Reshaping a nanobody against an Actinomycetes phospholipase

Let's begin with the surface our nanobody covers: a patch of loops and neighbouring strands on a phospholipase from Actinomycetes, where acidic side chains lie among hydrophobic ones. Every structure here is predicted and every effect on binding is computed, not measured.

Here is the target: MTEHHHHYGTSEPGSVILELGEGIGALVLDAPPDLAGQEIEISPSEGGPRTHSMVRERHTGVRTVYAAVYPVLAAGDYVVWRQDGSQAGQVTIRGGQASRFRWPEVTPAGLA

And here is the starting binder: EVQLVESGGGLVQAGGSLRLSCVASGITIDDRSLAWYRQPPGNERDWVATINKYGPNYADSVKGRFTVSRDNAKNTLYLQMNSLEPEDTATYYCWDRSNDIWGQGTLVTVSS

A model of the two together, with the target as the first chain:
């Protein structure tokens, strides 16, 4: 429980009521490159409002990756939504951590 | 049956322009997420551009030089490539995310 919200720098202006760590985590959603520029919605599994983050091209020094980052999320289980309203999957957010979700391969269970 | 057929590739000198076409059959392209990828010789397939209902998005390497568009009446996706450079040499593919269908590709060779 050490790494927290450092993806977006120190954005704690003024008194922080919420400390990343106590019931607050983050999500890094890894996406295929064709989703760059799209807002990806997630919402609590038990219900609640959706939130969004945009998939952005990111350079890690050695390669290019595509990810959406949700820097402050209440701990709990979340549904990740596709643009057509179907579920892309689920992820658990743990306090004090950056959880990861990898966008599923585009090929469905087409087995033939 | 869903098919994508690319055309418009060829040999062009650096600084030149080409327009690639991708004709779809078996689907309508309206509001679909469609993408252009390219595979340089001896390299992996790289994302170039996507168009979906939210508009176009481009890889950093082609922004300002390439434009993706579609003509729904002709069921055709276009890639206008301007200010071509030798590193743009590749086989260009169109791709339909929903069906995970690729075209066969069209070769673009940019000579100095």
């Amino acid at each position: 429980m050490t790494e927290h919200h450092h993806h977006y720098g120190t954005s704690e202006p003024g008194s922080v009521i919420l400390e990343l760590g106590e019931g607050i985590g983050a999500l890094v959603l890894d996406a295929p490159p064709d989703l760059a520029g799209q807002e990806i919605e997630i919402s609590p599994s038990e219900g609640g409002p959706r939130t969004h983050s945009m998939v952005r091209e990111r350079h890690t020094g050695v390669r290019t990756v595509y990810a959406a980052v949700y820097p402050v999320l209440a701990a709990g289980d979340y549904v990740v939504w596709r643009q057509d309203g179907s579920q892309a999957g689920q992820v658990t957010i743990r306090g004090g951590q950056a959880s990861r979700f990898r966008w599923p391969e585009v090929t469905p269970a087409g087995l033939a | 049956e869903v098919q994508l057929v690319e055309s418009g590739g060829g040999l062009v000198q650096a600084g030149g322009s080409l327009r690639l076409s991708c004709v779809a059959s078996g689907i309508t392209i309206d509001d679909r997420s469609l993408a252009w990828y390219r595979q340089p010789p001896g390299n992996e397939r790289d994302w170039v551009a996507t168009i979906n209902k939210y508009g176009p998005n481009y890889a950093d390497s082609v922004k300002g030089r390439f434009t993706v568009s579609r003509d729904n009446a002709k069921n055709t996706l276009y890639l206008q490539m301007n200010s071509l450079e030798p590193e743009d040499t590749a086989t260009y593919y169109c791709w339909d995310r929903s069906n995970d269908i690729w075209g066969q590709g069209t070769l673009v060779t940019v000579s100095s």

Numbering runs sequentially along each chain, without an antibody scheme. At the outset, binder framework residues Y37 and W47 rest against target P33. In CDR2, T50 and N57 hydrogen-bond to the backbone of target D34 and A36, respectively, and Y54 bonds to target Q83. In CDR3, W95 and R97 meet target D34. We compare each step with the best design so far, which we call the reference.

1. We start with R97G, which is predicted to weaken affinity greatly. The arginine forms a salt bridge with target D34 and leans against L35. Glycine has no side chain for either job, which probably explains why no reliable binding arrangement emerges.

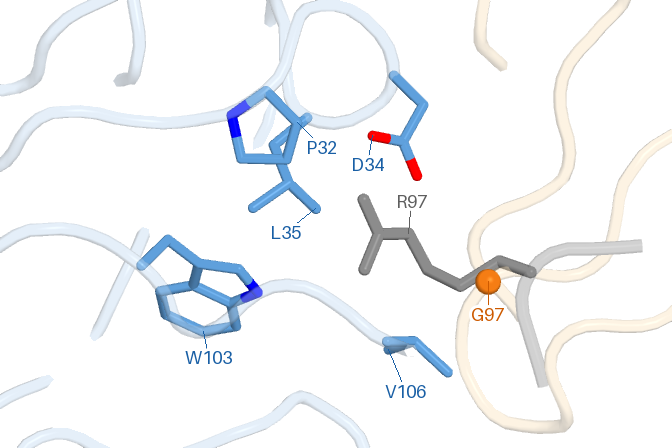
R97G near target D34 and L35, with the old side chain gray, the new one orange and target residues blue. Only one of the repeated predictions is pictured each time, with dashes for its possible hydrogen bonds; the description keeps to bonds found in a majority of the models.

2. Next come Y54P, N57R and R97L together, and for predicted binding they are severely detrimental. They replace the residues that bond to target Q83, A36 and D34, and the binder cannot be placed with confidence. Leucine cannot make a salt bridge, but we cannot divide the blame among the swaps.

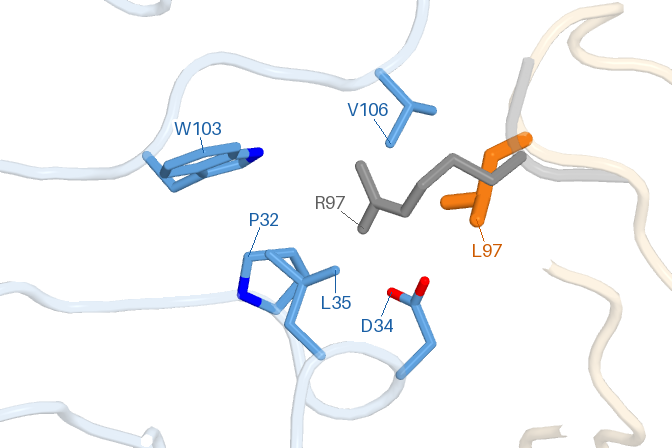
R97L laid onto the earlier pose, near target D34 and L35.

3. Provided D100G is present, the binder's hold is expected to tighten. The CDR3 aspartate lies against target V106 and T107, whereas glycine only grazes that loop. Binder Y37 gains a hydrogen bond to target D34, and R97 now touches target P32 and V106, although Y54 loses its packing against target Q83 and D60 its backbone bond to target E57. Removing a charge beside a hydrophobic residue may let CDR3 settle better. We carry D100G forward.

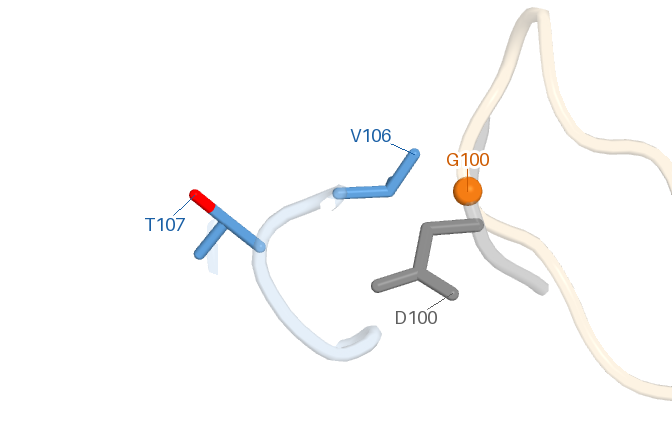
D100G beside target V106 and T107.

4. Our calculations indicate that A35F strongly disfavors complex formation. This CDR1 alanine just brushes target D34, and with phenylalanine we get no dependable complex. There is probably too little room for a ring.

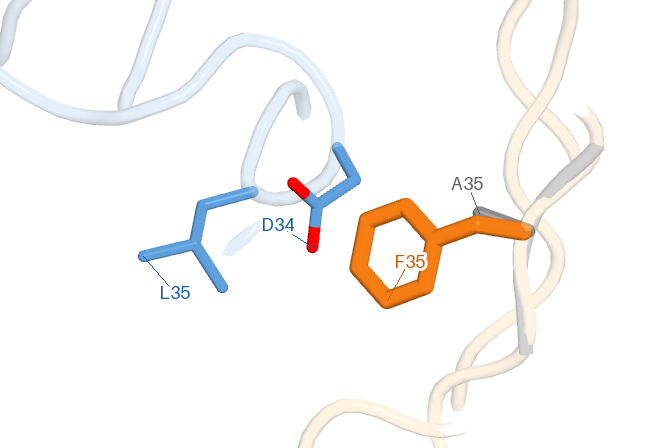
A35F laid onto the earlier pose, near target D34 and L35.

5. Now consider S98L, which improves predicted affinity. The CDR3 serine has no lasting partner, while leucine lies against target R82 and Q83. Both are polar, but their side chains have hydrocarbon stems that a leucine can plausibly cover. Binder K63 also gains a salt bridge with target E57. S98L joins D100G in the reference.

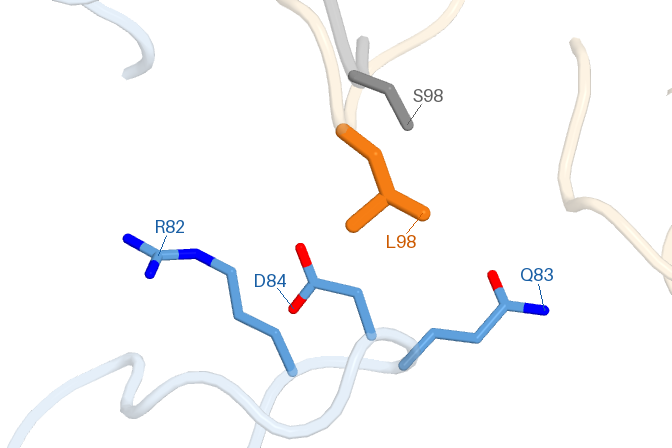
S98L beside target R82, Q83 and D84.

6. For predicted binding, N57Y is detrimental. Tyrosine spreads over target A36 and G37 but gives up the asparagine's bond to the A36 backbone. Binder N52 switches its hydrogen bond from the backbone of target G37 to that of A36, and L98 loses target R82. In this setting, the wider contact apparently fails to repay the losses.

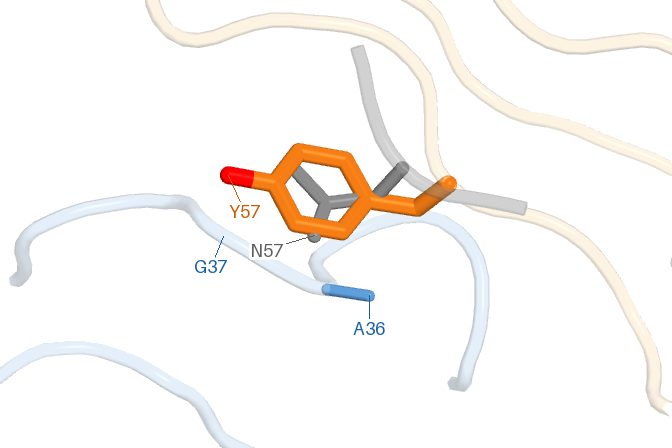
N57Y beside target A36 and G37.

7. With I101V present, the modelled hold stays about the same. This CDR3 isoleucine has no consistent contact, and valine merely skims target A109, so little seems to be at stake. We keep the reference.

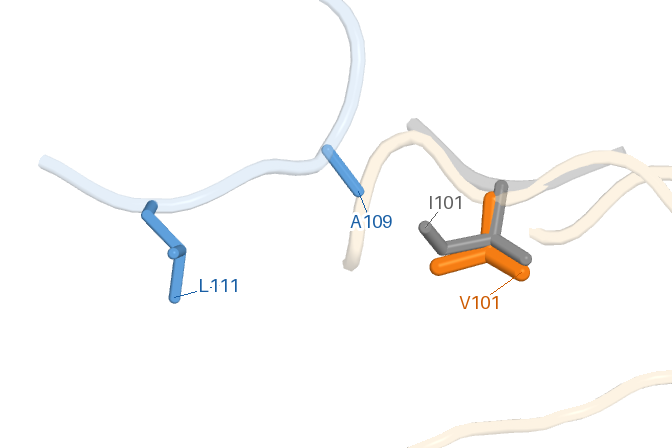
I101V near target A109 and L111.

8. Our calculations indicate that D31S, R32Y and Y54K together disfavor complex formation. CDR1 loses a backbone hydrogen bond to target Q83. Binder Y54 by now rests on target E39 and M54, and lysine hardly reaches E39 despite its opposite charge. Elsewhere, binder W95 trades packing against target D34 for P108, N52 loses its bond to target G37, and L98 leaves target R82. No single swap can be blamed.

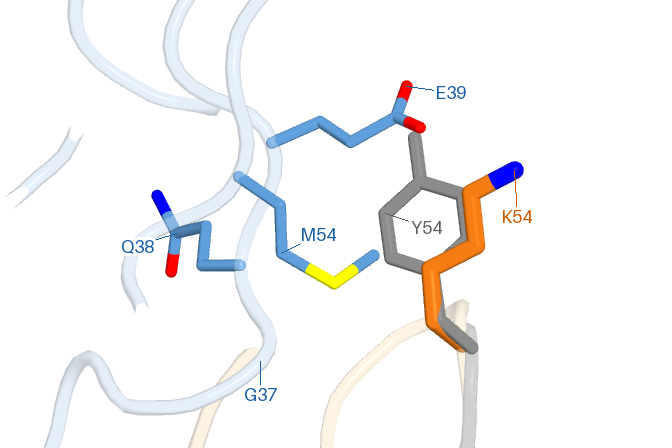
Y54K near target E39 and M54.

9. Now take I101L, which leaves predicted affinity essentially as it is. Neither isoleucine nor leucine keeps in touch with the target, so the different branching presumably goes unnoticed. The reference stands.

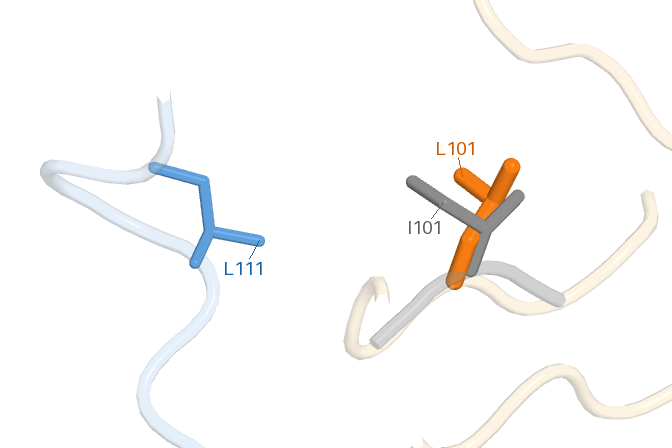
I101L near target L111.

10. We return to R97G on the current reference, and for predicted binding it is highly detrimental. The arginine here contacts target P32, L35 and V106 while pairing with D34. Without it, we again find no trustworthy placement, so the gains elsewhere apparently cannot substitute for it.

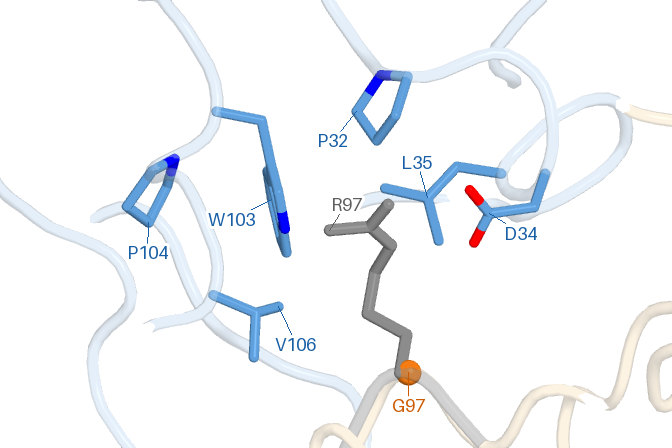
R97G laid onto the earlier pose, near target P32, D34, L35 and V106.

11. With Y54E in place, the hold is expected to loosen. We lose the ring's contact with target E39 and M54 and put a negative charge close to E39. Repulsion and lost packing are both likely contributors.

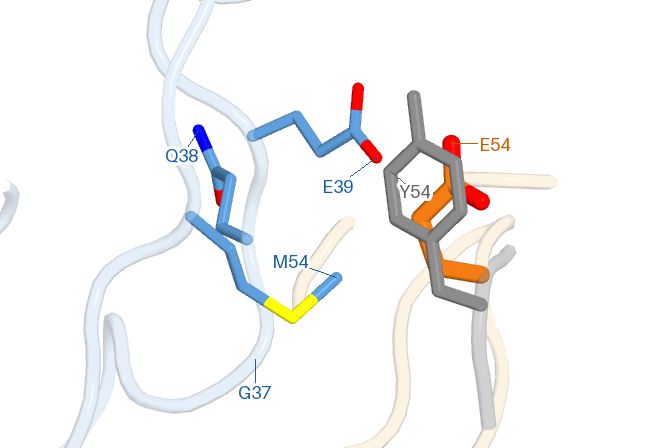
Y54E near target E39 and M54.

12. Our calculations indicate that S33N, Y54Q and L98N jointly disfavor the complex. Binder N33 gains hydrogen bonds to target Q38 and the D34 backbone. But Q54 only brushes the target, N98 lacks the leucine's contact with target R82 and Q83, and binder N52 and K63 lose their links to target G37 and E57. Those losses seem to outweigh the new bonds.

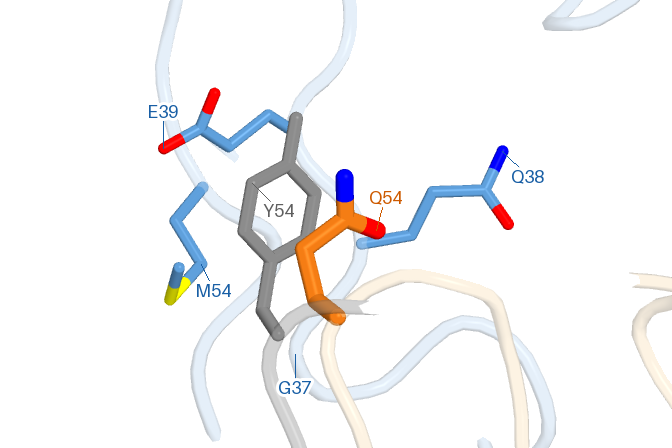
Y54Q near target G37, Q38, E39 and M54.

13. Now consider R97Y, which sharply weakens predicted affinity. Tyrosine touches target D34, L35 and Q38 and bonds to the A36 backbone, but the salt bridge is gone and the binder shifts. Binder S33 and Y37 find new hydrogen bonds, while Y37 loses its bond to target D34 and W47 leaves target P33 and D34. New contacts apparently count for little when this cluster comes apart.

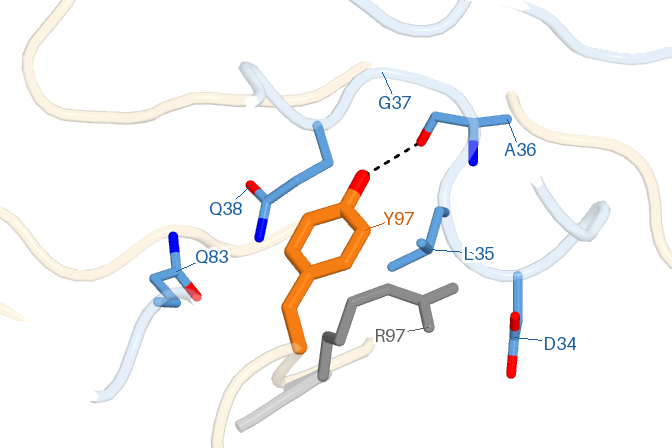
R97Y near target D34, L35, A36 and Q38, with the old binder laid onto the new pose.

14. For predicted binding, the combination of S33N, Y54N and N57Y is beneficial. Binder N33 bonds to the backbone of target D34, which serine only grazes. N54 gives up packing against target E39, keeps M54 and bonds to the G37 backbone. Y57 covers target A36 and G37, and binder N52 again moves its bond from G37 to A36. Compare step 6: this time both backbone sites have partners, which may be why tyrosine now fits, though no swap's share is isolated. All three enter the reference.

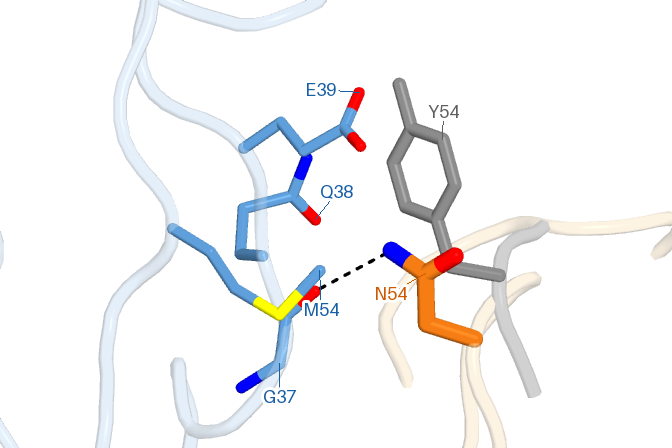
Y54N near target G37, E39 and M54.

15. Provided L98R is present, the modelled hold loosens. Leucine lies along target R82, Q83 and D84, whereas arginine makes only glancing contact with Q83 and D84. No salt bridge to D84 appears, so snug packing seems more useful here than an opposite charge.

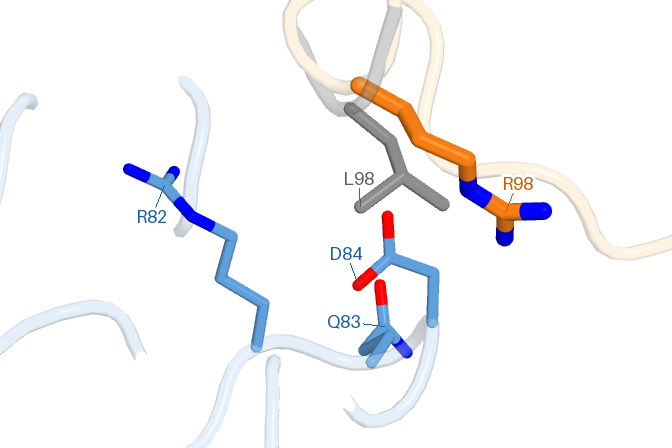
L98R beside target R82, Q83 and D84.

16. Our calculations indicate that T50W strongly disfavors complex formation. The threonine fits against target D34 and bonds to its backbone. Tryptophan removes that hydroxyl and probably crowds the site, and no convincing complex is found.

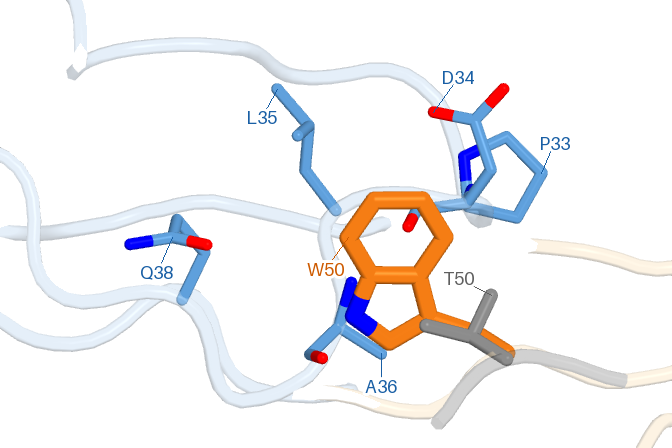
T50W laid onto the earlier pose, near target P33, D34 and L35.

So our best design is that of step 14. It carries S33N, Y54N, N57Y, S98L and D100G, has a confidently modelled interface, and is predicted to bind far better than the start.

Here is its sequence: EVQLVESGGGLVQAGGSLRLSCVASGITIDDRNLAWYRQPPGNERDWVATINKNGPYYADSVKGRFTVSRDNAKNTLYLQMNSLEPEDTATYYCWDRLNGIWGQGTLVTVSS

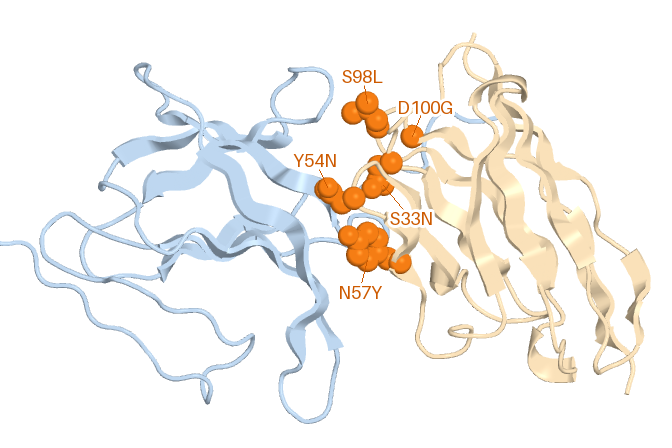
The final complex, with the target pale blue, the binder pale orange and side chains that differ from the start as orange spheres.

What does this target want? Above all, the predictions favor surrounding target D34: an arginine at binder position 97 for the salt bridge, hydrogen bonds from N33, Y37, T50 and W95, and the W47 ring alongside. They favor asparagines at binder 52 and 54 for the backbone of target A36 and G37, with Y57 succeeding only alongside N33 and N54. They also favor leucine at binder 98 against target R82 to D84, and glycine at binder 100. Binder lysines K53 and K63 complement target E39 and E57.

The predictions argue against replacing binder R97, adding bulky rings at 35 or 50, placing an acid at 54, or exchanging L98 for a polar or charged side chain. Conservative swaps at binder 101 appear to matter little.